Substitutions in a minibinder against a molybdopterin synthase sulfur carrier subunit

A phenylalanine on a target strand, met by side chains from two binder helices, marks this site. Nonpolar residues keep it company, and charged and polar groups lie nearby. The target is the molybdopterin synthase sulfur carrier subunit from bacterial candidate phyla, possibly one domain of it. All structures and outcomes here are computed predictions, and none has been checked by experiment.

Target sequence: MRVSRNQSERHCVLRVAVRFFARYREATGRQRLEVDLPDGGTVEAAWAAVVDRHPELGRYRPFTLFAIGNDYVGPDHALRPGDELCLFPPVSGGSAGRSRTARRASRSDRARSAG

Starting 65-residue binder: PSVEEKVDEFVRFLEENGMTYLAKTFPFTFEDEVKSNGLSEKEQLKLFNRFYRIFSNAFKKLAAQ

This is the structural model for those sequences.
Amino acid sequence: MRVSRNQSERHCVLRVAVRFFARYREATGRQRLEVDLPDGGTVEAAWAAVVDRHPELGRYRPFTLFAIGNDYVGPDHALRPGDELCLFPPVSGGSAGRSRTARRASRSDRARSAG
Amino acid sequence: PSVEEKVDEFVRFLEENGMTYLAKTFPFTFEDEVKSNGLSEKEQLKLFNRFYRIFSNAFKKLAAQ
């Protein structure tokens, strides 16, 4: 009778894969990382887990585009076991990551940042 | 049309609609993935279709705001 796994205790039972591209692959040294999250973990929680392992990625949060399968997803999207979360980084422009023709997108909410 | 032409056309579309961020991220990430994994033409088309869906959905969400 002792199999009472209490979900409210938030065990780290949700395992998802994170797929790195371009500068994220280079920075982490891998194409893929598995992270363990609490039940009900979201894309935001997965990002936090990635940044915990790779703090240098944290500054790119506002510029990171998230996808699962063929779908663009937002940070509040709930993850399921076996999901593969794709992280699309900004193009570094590296030495020139400053202004562009971004003036066209002068909306006050700055929605262009896929964060 | 070739995969290269499909990429150019989508990038041009994104640029013409003021999506400079997406217009740079899409081709750079696509090309890097093709190179890093040595993708065949068939594999490149599959990757293009997947990235195209992801970025088109991102475009629609951003344009709606």

That phenylalanine is target Phe88. The binder meets it with Thr29 from helix 2 and with Phe51, Ile54 and Phe55 from helix 3.

Variant 1. Binder asparagine 37 to histidine, in helix 2, leaves predicted binding essentially unchanged. Both side chains hydrogen-bond to target Gln31, so histidine appears to do the same job. The starting design remains the running best.

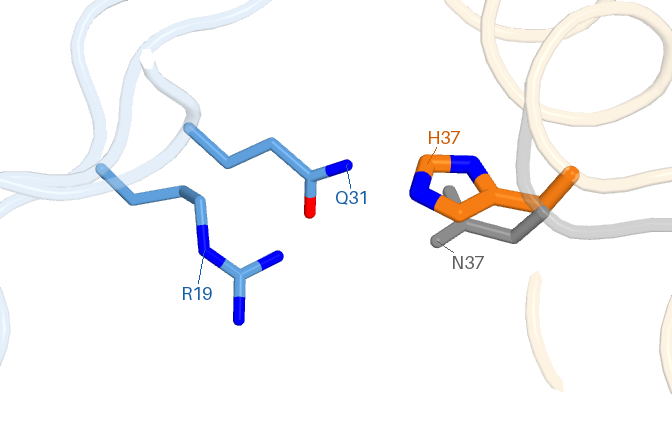
Asparagine 37 to histidine, with the old side chain gray, the new one orange, and target Arg19 and Gln31 blue. Dashes in these pictures mark polar contacts in a single prediction; the text follows the consensus of the predictions, so the two can differ.

Variant 2. Binder arginine 50 to glutamate, in helix 3, is predicted to weaken binding. The arginine pairs with target Glu84 and hydrogen-bonds to the backbone of target Gly69, despite the like charge of target Arg19 nearby. Glutamate pairs with Arg19 instead, but the pose shifts and binder Glu33 loses its own salt bridge to that residue. The two carboxylates may compete for one partner.

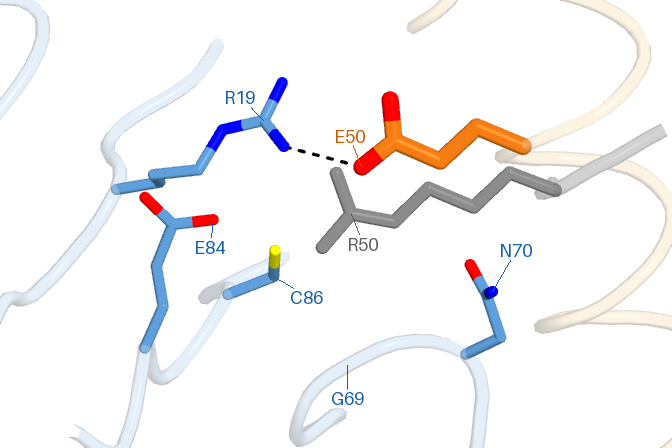
Arginine 50 to glutamate, near target Arg19, Gly69 and Glu84.

Variant 3. Binder aspartate 32 to tryptophan, glutamate 33 to tryptophan and arginine 50 to lysine together come out far behind in the prediction. No reliable pose emerges. The two helix 2 acids normally pair with target Arg25 and Arg19, respectively, which bulky neutral rings cannot do. That is a plausible cost, though the substitutions cannot be judged separately.

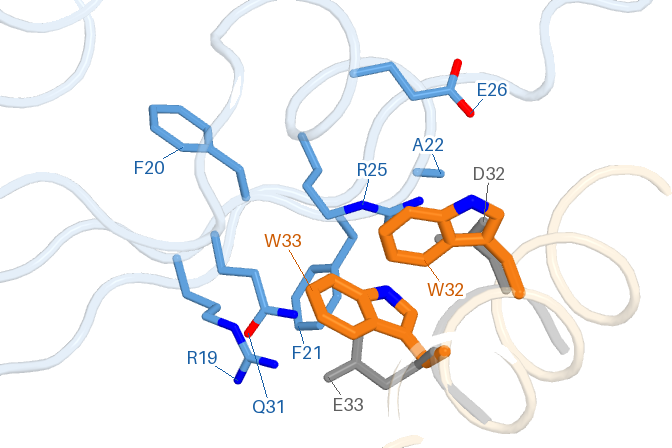
Aspartate 32 and glutamate 33 to tryptophan, overlaid on the earlier pose, with target Arg19, Phe21, Ala22 and Arg25.

Variant 4. With binder phenylalanine 51 to tyrosine, in helix 3, predicted binding is greatly reduced. The original ring rests against target Phe21 and Phe88, while the variant cannot be placed with confidence. The added hydroxyl probably suits this aromatic patch poorly, since burying a polar group without a partner is costly.

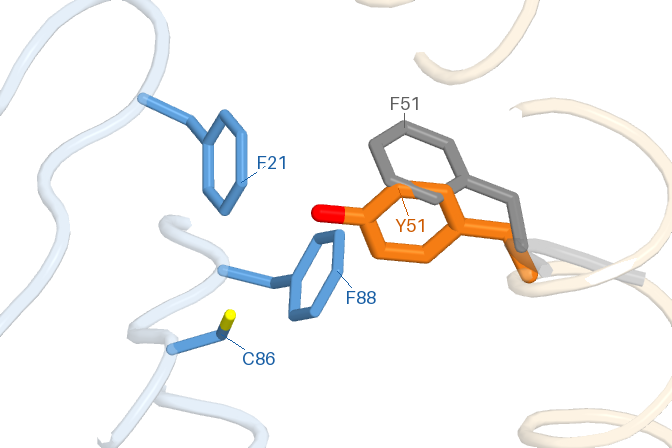
Phenylalanine 51 to tyrosine, overlaid on the earlier pose, with target Phe21, Cys86 and Phe88.

Variant 5. Binder leucine 22 to glutamine, in helix 2, is expected to hurt badly. Either residue only grazes target Leu65. The binder moves, and its Asn57 gains a hydrogen bond to target Asp71. These contacts do not explain the loss; perhaps leucine supports the binder's own fold.

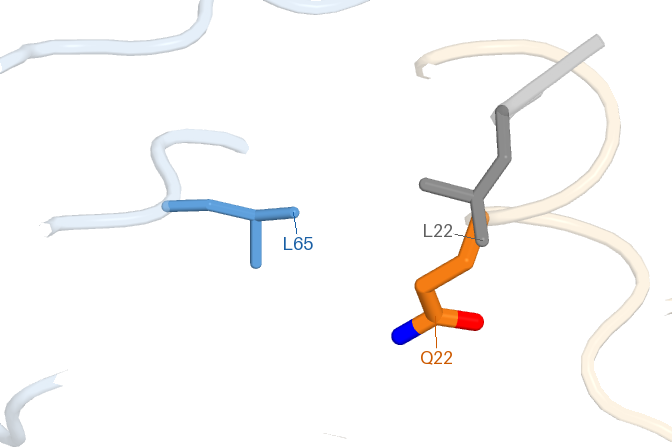
Leucine 22 to glutamine, beside target Leu65.

Variant 6. Binder threonine 25 to methionine, in helix 2, is predicted to strengthen binding. Threonine only brushes target Phe88, Pro89 and Val91, whereas methionine settles against target Leu65 and Phe88. The longer, flexible, nonpolar chain seems to fill space that threonine cannot reach. This becomes the running best, and Met25 is carried forward.

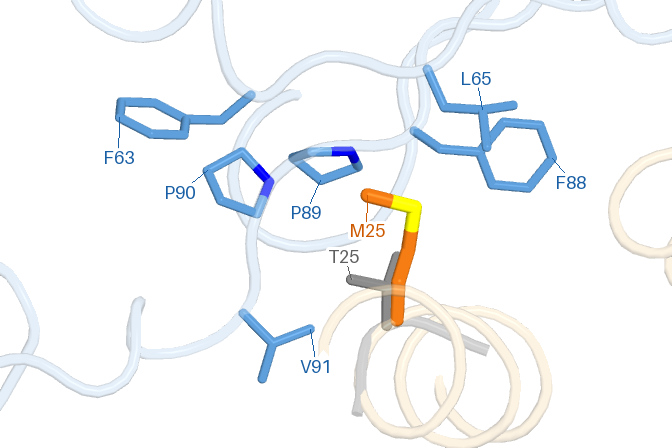
Threonine 25 to methionine, among target Leu65, Phe88, Pro89 and Val91.

Variant 7. Binder phenylalanine 51 to tyrosine, now alongside Met25, again falls far behind in the prediction. This time there is a pose to inspect: tyrosine keeps the contact with target Phe88 but loses target Phe21. This supports the idea that the hydroxyl stops the ring from fitting against both.

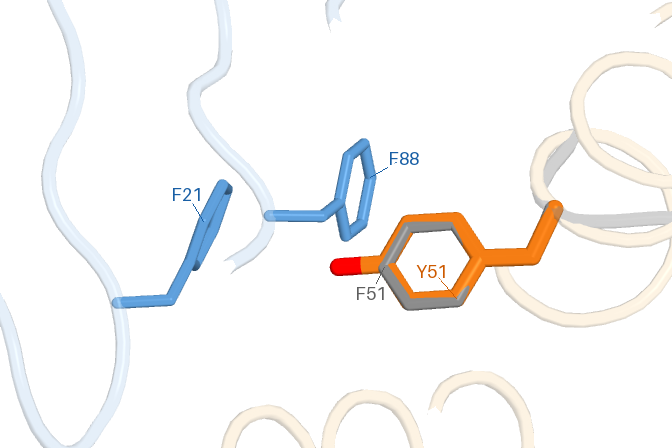
Phenylalanine 51 to tyrosine, with the old binder overlaid on the new pose beside target Phe21 and Phe88.

Variant 8. The binder takes leucine 22 to methionine, isoleucine 54 to methionine and phenylalanine 55 to arginine, and predicted binding is sharply reduced. The complex has no dependable arrangement. In the running best, Ile54 covers target Ala67, Asn70, Tyr72 and Phe88, and binder Phe55 lies on target Leu65 and Phe88. A charge on that nonpolar pair is a likely problem, but either methionine could contribute.

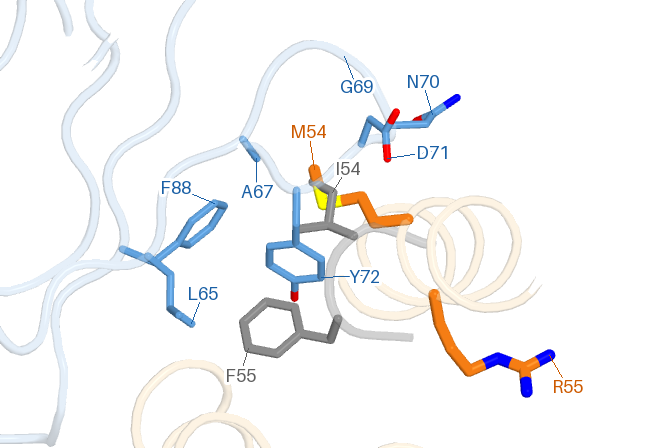
Isoleucine 54 to methionine and phenylalanine 55 to arginine, with target Leu65, Ala67, Tyr72 and Phe88.

Variant 9. The binder takes serine 36 to valine, arginine 50 to serine and asparagine 57 to glutamine, and predicted binding is improved. In helix 2, Val36 trades a hydrogen bond to target Arg25 for packing against it. In helix 3, Ser50 gives up target Gly69 and Glu84, escapes the like charge of target Arg19, and hydrogen-bonds to target Asn70. Where binder Asn57 scarcely reaches the target loop, the longer Gln57 hydrogen-bonds to its Asp71 and to the backbone of its Tyr72. Binder Arg53 also gains a hydrogen bond to the Asn70 backbone and a salt bridge to Asp71, which binder Ile54 now touches too. A closer fit along this loop may explain the gain, though no single substitution can be credited. All three pass into the new running best.

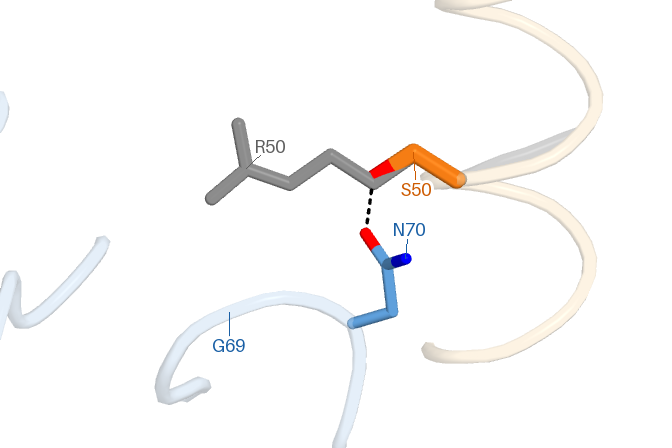
Arginine 50 to serine, with the old binder overlaid on the new pose near target Gly69 and Asn70.

Variant 10. Binder aspartate 32 to tryptophan, valine 36 to glutamate and phenylalanine 55 to leucine are together expected to hurt severely. No trustworthy pose results. Tryptophan removes the carboxylate that pairs with target Arg25, glutamate replaces a nonpolar contact with that arginine, and leucine offers target Leu65 and Phe88 less surface. Any of these could matter.

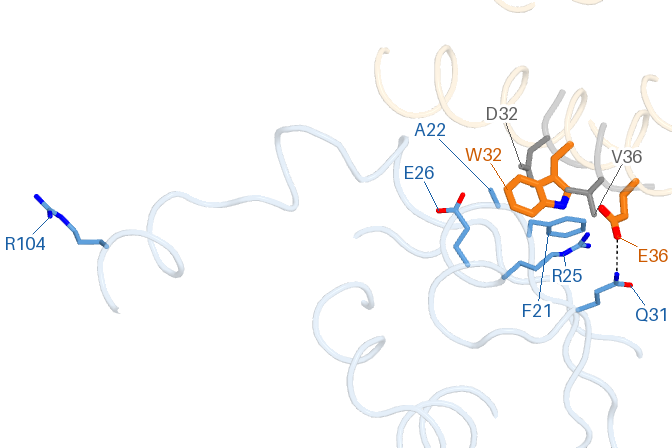
Aspartate 32 to tryptophan and valine 36 to glutamate, with target Ala22, Arg25 and Glu26.

Variant 11. Binder phenylalanine 55 to isoleucine, on its own, greatly reduces predicted binding. Packing against target Leu65 and Phe88 dwindles to a glancing touch on Leu65. Nonpolar character alone appears insufficient here, and the ring's reach and flat face probably matter.

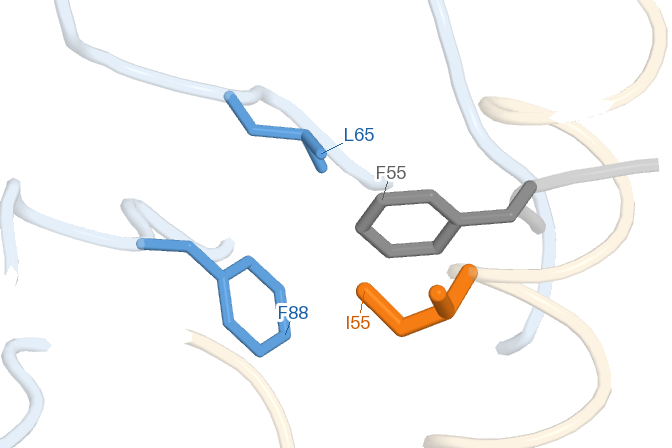
Phenylalanine 55 to isoleucine, beside target Leu65 and Phe88.

Variant 12. Binder glutamate 15 to aspartate, aspartate 32 to glutamine and alanine 58 to glutamine come out far behind in the prediction. Position 15, in helix 1, has no lasting target contact either way. In a shifted pose, binder Gln58 keeps alanine's packing on target Tyr72, adds a hydrogen bond to it and reaches target Leu65. Binder Gln32, however, loses the salt bridge to target Arg25 and the backbone hydrogen bond to target Ala22. Those losses may outweigh the new contacts.

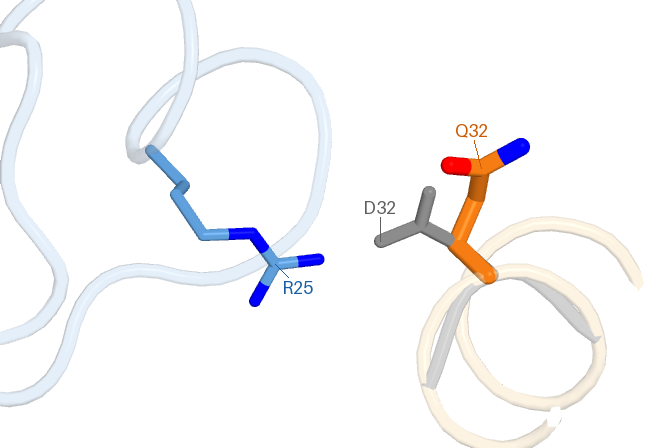
Aspartate 32 to glutamine, with the old binder overlaid on the new pose near target Arg25.

Variant 13. After binder glutamate 31 to arginine, in helix 2, predicted binding is about the same. Neither side chain steadily engages the target, which may be why the charge reversal is tolerated. The pose shifts: binder Gln57 replaces binder Arg53 in bonding to the backbone of target Asn70, and binder Ile54 leaves target Asp71. The substitution is not kept.

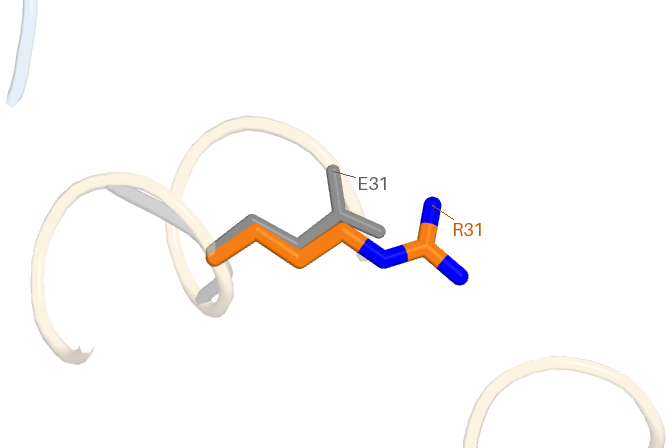
Glutamate 31 to arginine, with the old binder overlaid on the new pose and no target residue close enough to draw.

Variant 14. Binder aspartate 32 to glutamine, lysine 35 to aspartate and glutamine 57 to aspartate are predicted to weaken binding greatly. Gln32 hydrogen-bonds to target Glu26 but lacks aspartate's polar links to target Ala22 and Arg25, while binder position 35 makes no steady contact. Binder Asp57 keeps the backbone bond to target Tyr72 but sets a negative charge beside target Asp71, and binder Ser50 and Arg53 lose their polar links to that loop, possibly as a result. New links from binder Glu33 to target Arg25 and from binder Lys61 to the Tyr72 backbone apparently do not compensate.

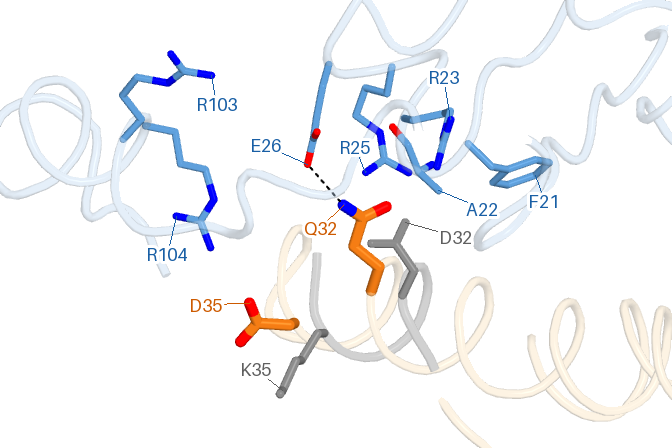
Aspartate 32 to glutamine and lysine 35 to aspartate, with target Ala22, Arg25 and Glu26.

Variant 15. With binder glutamate 15 to proline, valine 36 to arginine and lysine 61 to arginine, predicted binding is much reduced. Arg36 pairs with target Glu26 but presses against the like charge of target Arg25. Binder Arg61 rests on target Tyr72, as lysine does. The pose moves, bringing binder Ala58 onto target Leu65, but binder Asp32 loses its hydrogen bond and salt bridge, and binder Tyr21 loses its backbone bond to target Phe63. Repulsion may be responsible, and proline may also disturb helix 1.

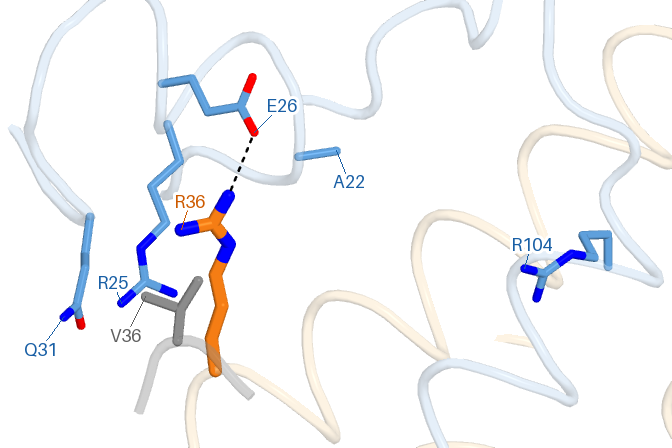
Valine 36 to arginine, near target Ala22, Arg25 and Glu26.

Variant 16. Binder phenylalanine 55 to proline is expected to hurt greatly. The binder's placement becomes uncertain. Proline removes the ring that covers target Leu65 and Phe88 and, lacking a backbone amide hydrogen, probably distorts helix 3 as well.

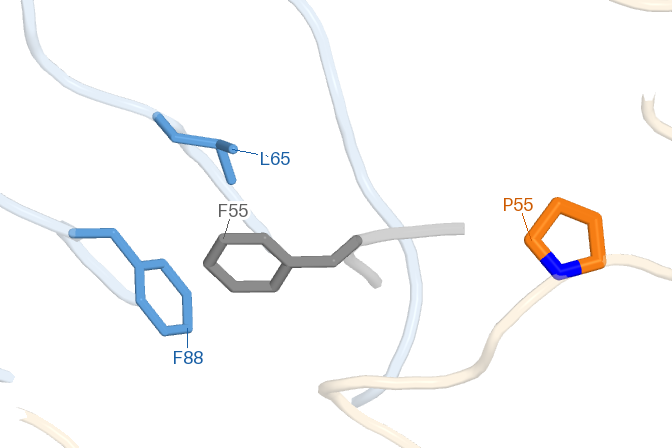
Phenylalanine 55 to proline, overlaid on the earlier pose, with target Leu65 and Phe88.

Variant 17. Binder aspartate 32 to glutamate, glutamate 33 to proline and phenylalanine 51 to valine land far behind in the prediction. No convincing pose is found. Position 32 keeps its charge, but proline removes the acid paired with target Arg19 and may bend helix 2, and valine is probably too small to span target Phe21 and Phe88. Their separate shares are unknown.

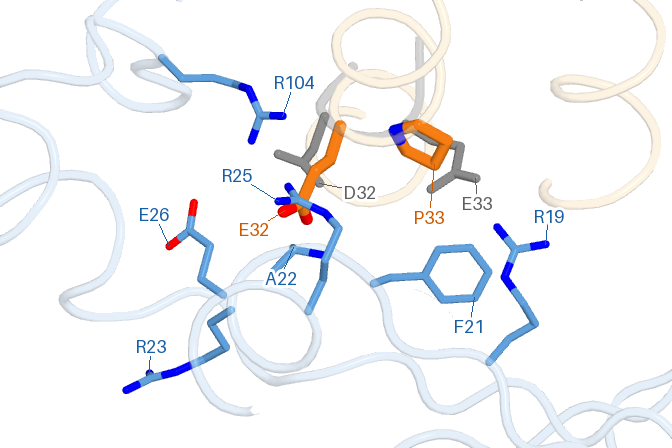
Aspartate 32 to glutamate and glutamate 33 to proline, overlaid on the earlier pose, with target Arg19, Phe21 and Arg25.

The overall best is variant 9, which comes out far ahead of the start in the prediction and has a confidently modelled interface. It carries threonine 25 to methionine, serine 36 to valine, arginine 50 to serine and asparagine 57 to glutamine.

Final binder: PSVEEKVDEFVRFLEENGMTYLAKMFPFTFEDEVKVNGLSEKEQLKLFNSFYRIFSQAFKKLAAQ

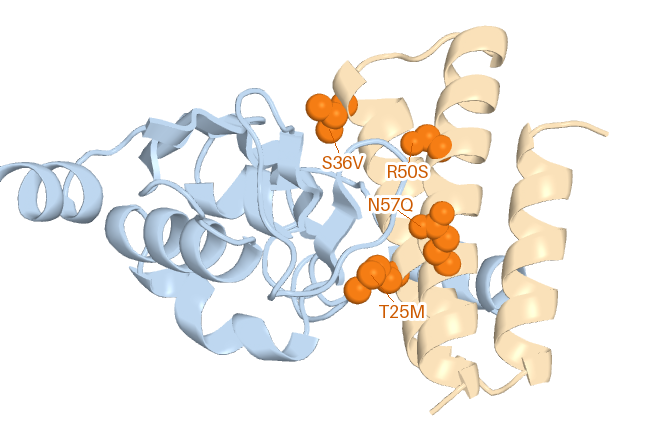
The final complex, with the target pale blue, the binder pale orange and the side chains that differ from the start as orange spheres.

The predictions favor close nonpolar cover over target Phe21, Leu65 and Phe88. On the binder, that means phenylalanine at 51 and 55 and a long nonpolar chain such as methionine at 25, each supported by single substitutions, with Thr29 and Ile54 alongside. They also favor keeping binder Leu22, despite its slight contact.

Around this patch, where the evidence comes mostly from combined substitutions, they favor binder acids at 32 and 33 facing target Arg25 and Arg19, with valine at 36. Binder Ser50, Arg53 and Gln57 supply polar partners for the target loop from Asn70 to Tyr72. Binder positions 31 and 37 tolerate the replacements tried.

The predictions argue against a hydroxyl on the binder's ring at 51, a smaller side chain at 55, glutamine at 22 and an acid at 50. Less directly, they disfavor neutral replacements for the acids at 32 and 33, a charge at 36 or 55, an acid facing target Asp71, and prolines within the binder's helices.